# Side-chain substitutions in a minibinder designed against an SMI1/KNR4 family protein

The target is an SMI1/KNR4 family protein from the Rhizobium/Agrobacterium group, and the sequence used may represent a single domain.

Target sequence: MNERLSSAIDYLREKPGFQEYPQFRWSTDDVREVEDVTGLRIPADLKEMFLESGGISLENQELYFRGRFPDGTDTVGEIQIMINDADQVIDFHRTLVVSEETPGRLDPKYIVFGTADGGNSFLMVDGTTDDGAIYFWPLAFDQIGEGDNAQGVAKVSDSLPEFIEGLRTIDEI

The site combines helix, strand and loop residues, with nonpolar side chains lying among polar and acidic ones. The binder has 63 residues and includes three strands and a helix.

Starting binder sequence: MYKHYLHEFKEDGETYLAIITALVDDEGEKTVVNVIVVDKKGEEVEPTEAHIERAKRVVRERR

Backbone model:
């Protein structure tokens, strides 16, 4: 794991309420299965975190992040799960991207790696590039079958380490 | 550890999405602790008893 990412995660480990679940750590087979099912590539920083950390959950820490929608409007999310397991990533893809009922609700380029706001909102990366930028999709902008959910996807950070470094408590936000 | 599951369904010709929260204990047992149902507009509707029972089945059938 690169030093910036490792240091960012170590900072989170020192906070009260940090929870890590080794049983949800990804294997290399999990990475391959997700990439095969989605047709995408997991960005390098995210892949390193999946393989080298357990499932990371922050639901008890009340940590927040800021994002910006394409129209320049700011939004705030409360992180819940930082690392979905591989089965959840595949399940989200099948439900939000491939769905026969609402195909393309989510742009097929996204990998939903985590959740926010009690599970109502999604943390994502673009699986067609290796830049590792972090995106946030609050479900309040979901219009099933309407096709323009891109306006409801906010950018949070340019990278995973920057995302983690940017997590704030209620007092700091 | 919480895990979130999604389940899309139709009811009376309208499409809904169930957002299911399950708590996974140290033994790997999953218990549904919350169910949110949203309509086509993304607005929450009150989950029925049938929606909750279906959510429990969905969680049992998935990993």
């Amino acid at each position: 794991m690169n030093e910036r990412l490792s240091s960012a995660i170590d900072y989170l480990r020192e906070k009260p309420g940090f929870q890590e679940y080794p049983q949800f750590r990804w294997s290399t087979d999990d990475v391959r299965e997700v990439e095969d099912v989605t047709g995408l590539r997991i960005p390098a920083d995210l892949k390193e975190m999946f393989l080298e950390s357990g499932g990371i959950s922050l639901e008890n820490q009340e940590l927040y992040f800021r994002g910006r929608f394409p129209d320049g409007t700011d939004t705030v999310g409360e992180i819940q799960i930082m690392i979905n397991d591989a089965d959840q990533v595949i399940d989200f893809h099948r439900t939000l991207v491939v769905s026969e009922e609402t195909p393309g609700r989510l742009d097929p380029k996204y990998i939903v790696f985590g959740t926010a706001d009690g599970g109502n909102s999604f943390l994502m990366v673009d699986g067609t590039t290796d830049d590792g930028a972090i995106y946030f999709w609050p479900l309040a902008f979901d219009q099933i079958g309407e096709g323009d959910n891109a306006q409801g996807v906010a950018k949070v950070s340019d990278s995973l380490p920057e995302f983690i470094e940017g997590l704030r408590t209620i007092d700091e936000i | 550890m919480y895990k979130h599951y999604l389940h899309e369904f139709k009811e009376d010709g309208e499409t809904y999405l169930a957002i299911i929260t399950a708590l996974v204990d140290d033994e790997g047992e999953k218990t549904v602790v919350n169910v949110i149902v949203v309509d086509k507009k993304g607005e929450e509707v009150e989950p029925t008893e049938a929606h909750i029972e279906r959510a429990k089945r969905v969680v049992r059938e998935r990993r």

The binder's first strand runs from target Y21 and F24, past Q88 and F92, to E101, while its C-terminal arginines pair with target D87 and D91. All structures and binding outcomes described here come from computation, not experiment. Each step applies binder substitutions to the best design so far.

## 1. T15W, I19Y, R62A, R63Y

Carrying these substitutions, the modelled complex appears far less stable than the starting one. Binder W15 hydrogen-bonds to target E101, and Y19 still rests on target L139. However, replacing the arginines removes the salt bridges to target D91 and D87, and binder K10 loses its bridge to E101. Lost charge pairing is a plausible cause.

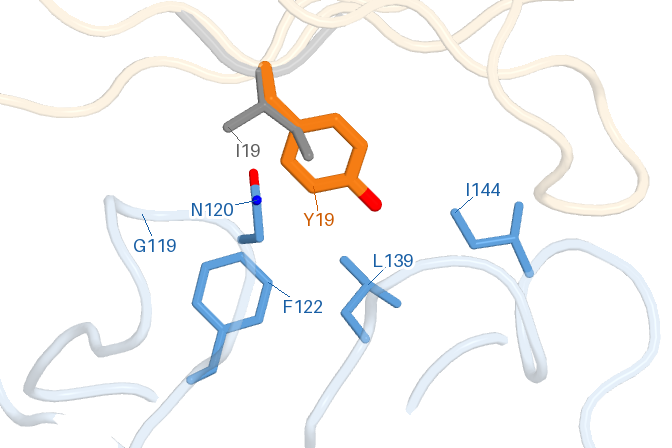
I19Y near target N120, F122 and L139, with the old side chain gray, the new one orange and target residues blue. Each close-up shows one of several predicted models, with close polar atoms joined by dashes; the description keeps to bonds found in a majority of the models.

## 2. Y5I, L6I, V38L, R63Q

This variant should bind about as well as the starting design, which is retained. Binder I6 sits against target F92, T95, L96 and F122, as leucine did. Binder L38 gains contact with target L139, while I5 and Q63 make no lasting contact. The salt bridge to target D87 thus seems dispensable, unless gains elsewhere offset its loss.

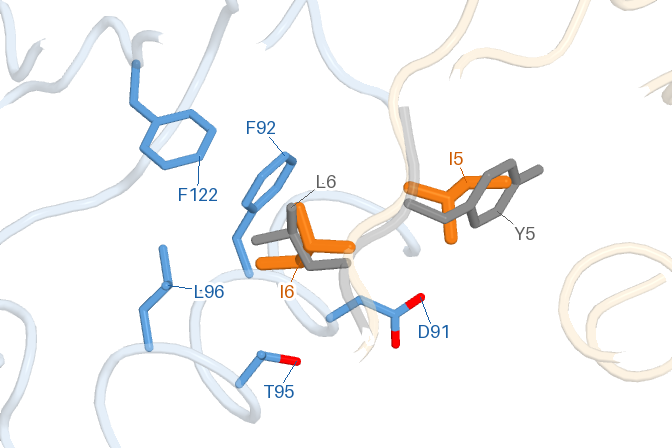
L6I and Y5I with target D91, F92, T95, L96 and F122.

## 3. T15D, K41R

Against the starting design, this variant ranks lower for predicted binding. Binder T15 only grazed target T102; aspartate packs there but brings a negative charge close to target E101, against which binder K10 stops packing. Binder R41, like the lysine, stays peripheral. Charge repulsion is the likeliest explanation.

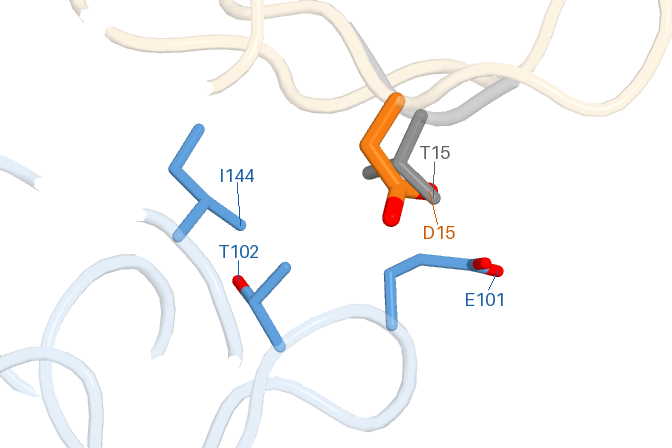
T15D beside target E101, T102 and I144.

## 4. M1I, K3H, H4F, K40N

The predicted outcome is a loss of binding. Binder I1 and F4 keep the contacts of their predecessors, and N40 only skims the target. The clearest change is at binder position 3, where histidine gives up lysine's salt bridge to target D85 and its packing on target F24, which may account for the decline.

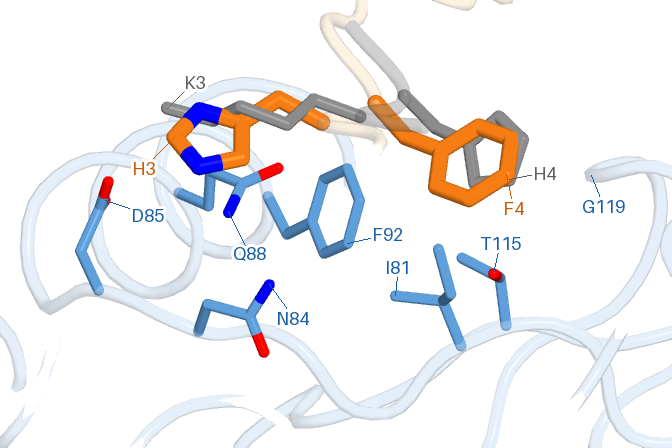
H4F and K3H with target I81, D85, Q88, F92 and T115.

## 5. K3T, E8T

Together, these substitutions greatly weaken predicted affinity. Binder T3 hydrogen-bonds to target Q88 but no longer pairs with D85. Binder E8 had hydrogen-bonded to target S99 and T102 and formed a salt bridge with R105, whereas T8 makes only glancing contact. Threonine is uncharged and probably too short to serve these partners.

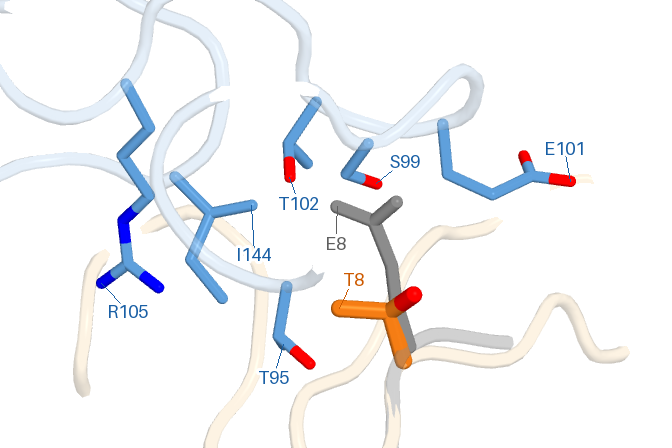
E8T among target S99, E101, T102 and R105.

## 6. M1H, L6Q

This pair is classed as strongly affinity-reducing in the prediction. Binder M1 had rested on target Y21 and F24, and L6 on the largely nonpolar patch around target F92 and L96. The variant cannot be placed reliably on the target, so its contacts are unknown. Polar groups at these hydrophobic surfaces are a reasonable suspect.

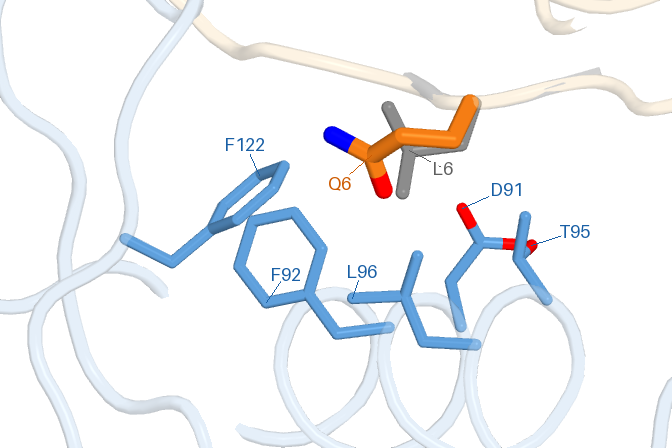
L6Q with target F92, T95, L96 and F122.

## 7. H4Q, V24I

With these substitutions, the modelled complex appears about as stable as the starting one, which remains the best design so far. Binder Q4 keeps the backbone hydrogen bond to target Q88 but loses histidine's packing on I81, T115 and G119. Binder I24 gains contact with target F24 as binder K3 loses it. The changes may roughly cancel.

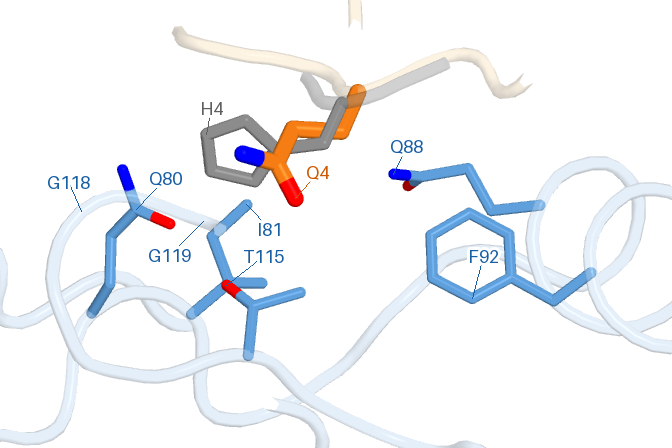
H4Q near target Q80, I81, Q88 and T115.

## 8. E8V, I19L, K40A, R63E

This variant is expected to bind far less tightly than the starting design. Binder V8 packs on target E101 and T102 but cannot reproduce glutamate's hydrogen bonds or salt bridge, echoing step 5. Binder L19 loosens the contact with target L139, E63 abandons target D87, and A40 hardly reaches the surface. Several losses probably add up.

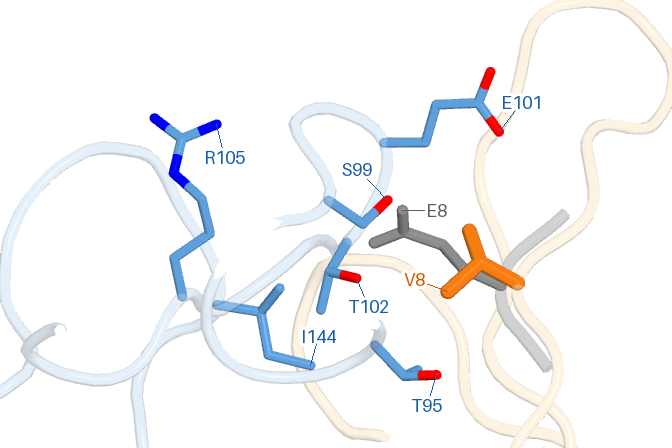
E8V among target S99, E101, T102 and R105.

## 9. H4N, R57E

Compared with the starting design, this variant ranks higher for predicted binding and becomes the best design so far. Where histidine's ring only packed, binder N4 hydrogen-bonds to target Q80 and T115. It also touches I81 and F92 and retains the backbone bond to Q88. Binder L6 gains a backbone hydrogen bond to target D91.

Binder position 57, in the helix, has no stable target contact before or after, so H4N is the likelier contributor. Its short amide seems to fit polar partners that the longer glutamine missed.

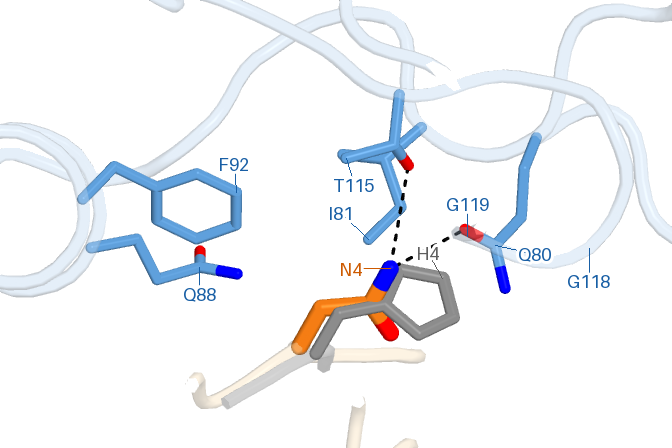
H4N with target Q80, I81, Q88, F92 and T115.

## 10. K3F, L6S, K10H, K40F

The computed outcome is a large loss of binding relative to step 9. Binder S6 hydrogen-bonds to target T95 but leaves L96 and F122 uncovered. Binder F3 packs on target F24 at the expense of the D85 salt bridge, and N4 loses its bond to target Q80. Binder H10 and F40 change little. Both polar replacements of L6 have now accompanied steep declines, suggesting a need for nonpolar bulk.

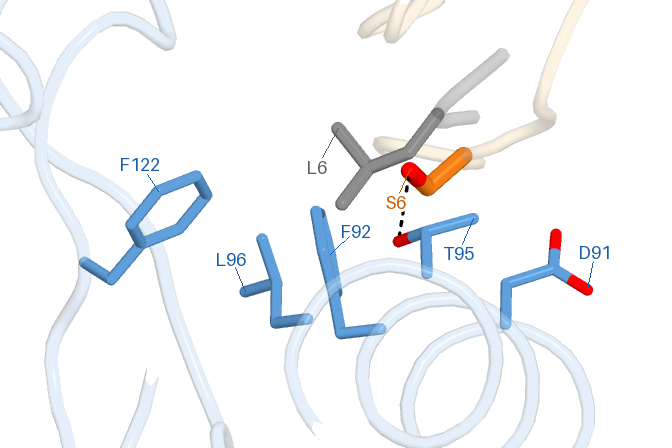
L6S against target D91, F92, T95, L96 and F122.

## 11. T15V, L23N, G42N, E43R

These substitutions improve predicted affinity, and all are carried forward. Glycine at binder position 42 only brushed the target, whereas asparagine hydrogen-bonds to target R105 and D142 and packs on L139. Binder V15 settles against target E101 without the like charge that aspartate brought. Binder positions 23 and 43 remain out of steady contact. The new anchor at N42 is the most evident explanation, although it is not tested alone.

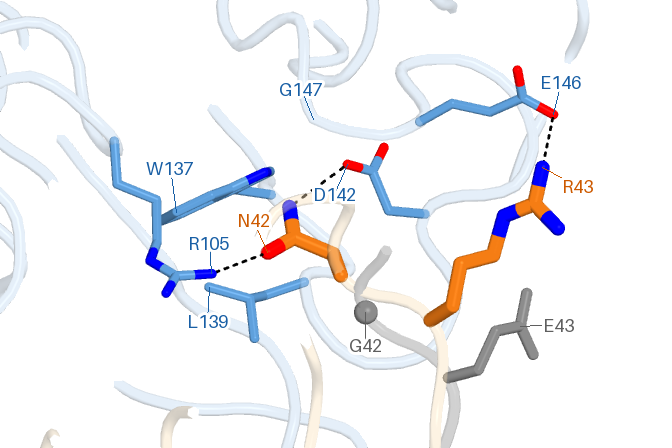
G42N and E43R near target R105, L139 and D142.

## 12. N4D, L17V, K40L, K41N

This set is classed as affinity-neutral in the prediction, and the step 11 design is kept. Binder D4 preserves the hydrogen bonds to target Q80 and T115, suggesting that short polar geometry matters more here than charge. Binder V17 trades contact with target R105 and L139 for T95. Binder L40 picks up target T102, and N41 stays marginal.

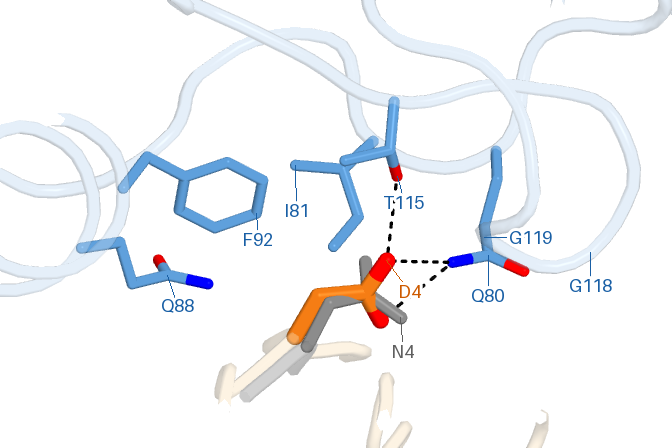
N4D with target Q80, I81, Q88 and T115.

## 13. K3R, L17F, T21E, K41R

Carrying these substitutions, the modelled complex appears far less stable than the best design so far. Binder R3 keeps the salt bridge to target D85, R41 adds one to target E146, and F17 shifts from target L139 to L96. Binder T21 had hydrogen-bonded to the backbone of target G118; glutamate bonds to Q80 instead but approaches the like-charged E59. That repulsion, or the bulk of F17, may outweigh the gains.

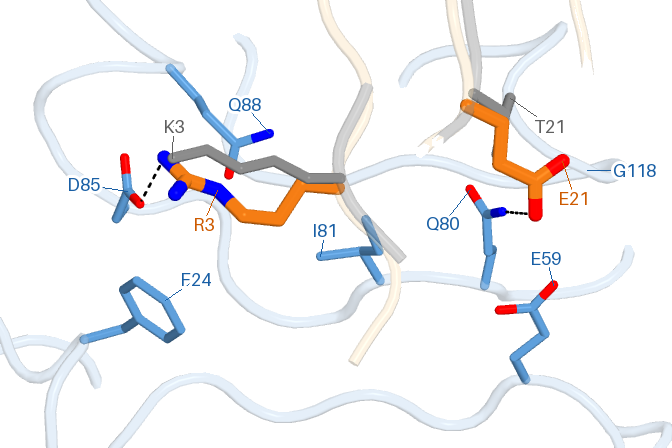
K3R and T21E with target E59, Q80, D85, Q88 and G118.

## 14. K41E, R62K

This variant should bind about as well as the step 11 design, which stays in place. Binder K62 maintains arginine's salt bridge with target D91, so either cation seems adequate. Binder K41 only skirted an acidic target loop, and E41 makes no lasting contact, consistent with an inexpensive charge reversal.

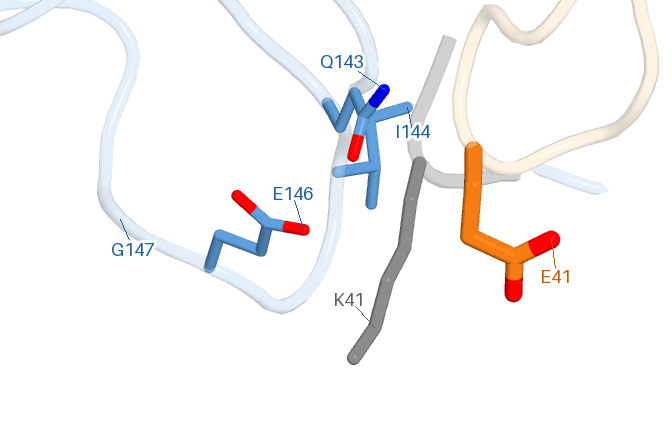
K41E near target Q143, I144, E146 and G147.

## 15. Y2L, Y5T, K41E, R62K

Against the step 11 design, this variant ranks higher for predicted binding, and all its substitutions are carried forward. Because K41E and R62K were neutral together, the gain points to Y2L, Y5T or their combination with that pair. Binder Y2 lay on polar target Q80, whereas leucine packs on I81, a more natural hydrophobic match. Binder M1 also regains contact with target G55. Binder T5, like the tyrosine, only grazes target D91.

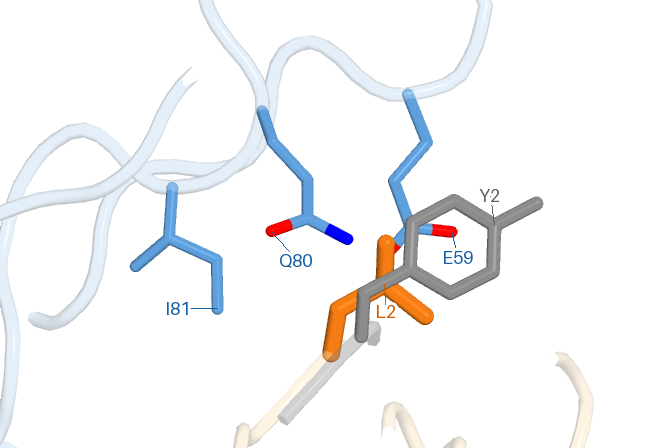
Y2L beside target E59, Q80 and I81.

## 16. K10Y, L17F, I36S, D39N

The predicted outcome is a large loss of binding relative to step 15. Binder Y10 still touches target E101 but lacks a complementary charge. Binder F17 extends from target R105 to L96 and L139, S36 replaces packing on target N120 with a hydrogen bond, and N39 loses the backbone bond to R105. Binder N4 and T21 also lose contacts, so the larger ring may be shifting the whole fit.

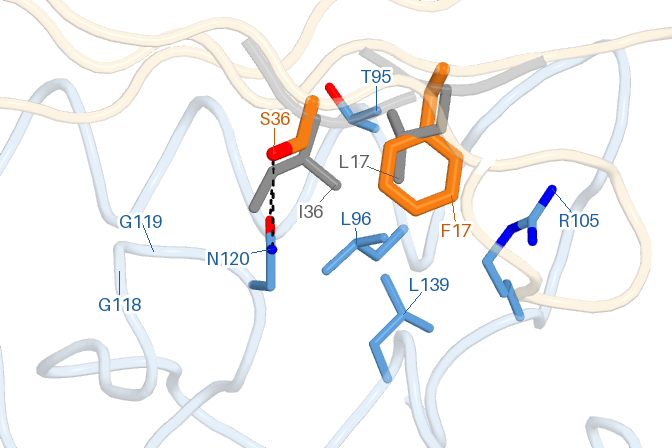
L17F and I36S with target L96, R105, N120 and L139.

## 17. K10I, L17F, I19A, V38G

These substitutions greatly weaken predicted affinity relative to step 15. Binder I10 stays on target E101 without a charge, and F17 contacts target R105 and I144. Binder A19 largely withdraws from target G119, G38 loses valine's faint contacts, and L6 loses its backbone bond to target D91. Glycine may also destabilize the strand. Every L17F variant fares poorly, though always alongside other changes.

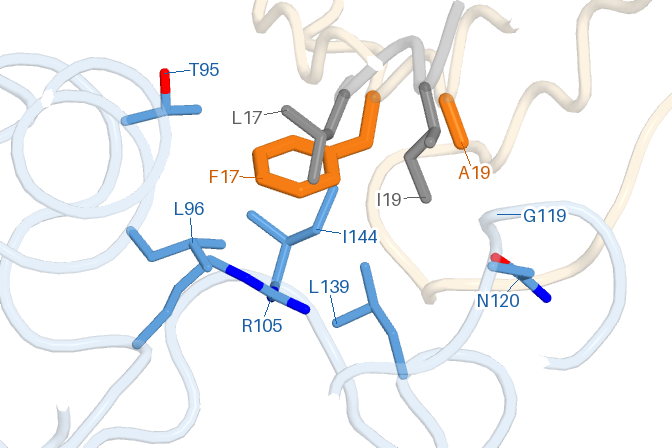
L17F and I19A with target R105, G119, N120 and I144.

## Final design and the target's preferences

The best design overall comes from step 15 and is predicted to bind far better than the start, with a confidently modelled interface. It carries Y2L, H4N, Y5T, T15V, L23N, K41E, G42N, E43R, R57E and R62K.

Final binder sequence: MLKNTLHEFKEDGEVYLAIITANVDDEGEKTVVNVIVVDKENREVEPTEAHIERAKEVVREKR

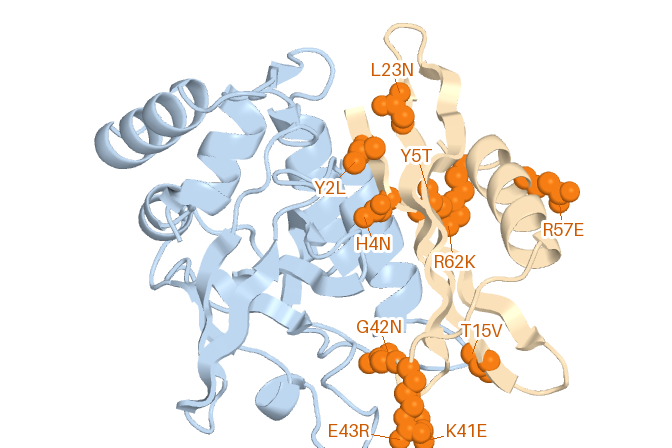
The final complex, with the target pale blue, the binder pale orange and side chains that differ from the start as orange spheres.

Since substitutions came in groups, preferences at single positions are inferences. The binder's first strand carries much of the interface. There, the predictions favor nonpolar residues at position 1 for target Y21 and F24, at position 2 for I81, and at position 6 (leucine or isoleucine) for F92 and L96. They favor asparagine or aspartate at position 4 for target Q80 and T115, glutamate at position 8 for S99 and T102, and lysines at positions 3 and 10 facing D85 and E101.

Elsewhere, the predictions favor moderately sized aliphatic residues at binder positions 15 and 17, isoleucine at 19, asparagine at 42 to link target R105 and D142, and a cation at 62 for D91. They disfavor acidic residues at binder positions 15 and 21, near target E101 and E59, as well as a polar residue at 6, a short uncharged one at 8 and phenylalanine at 17.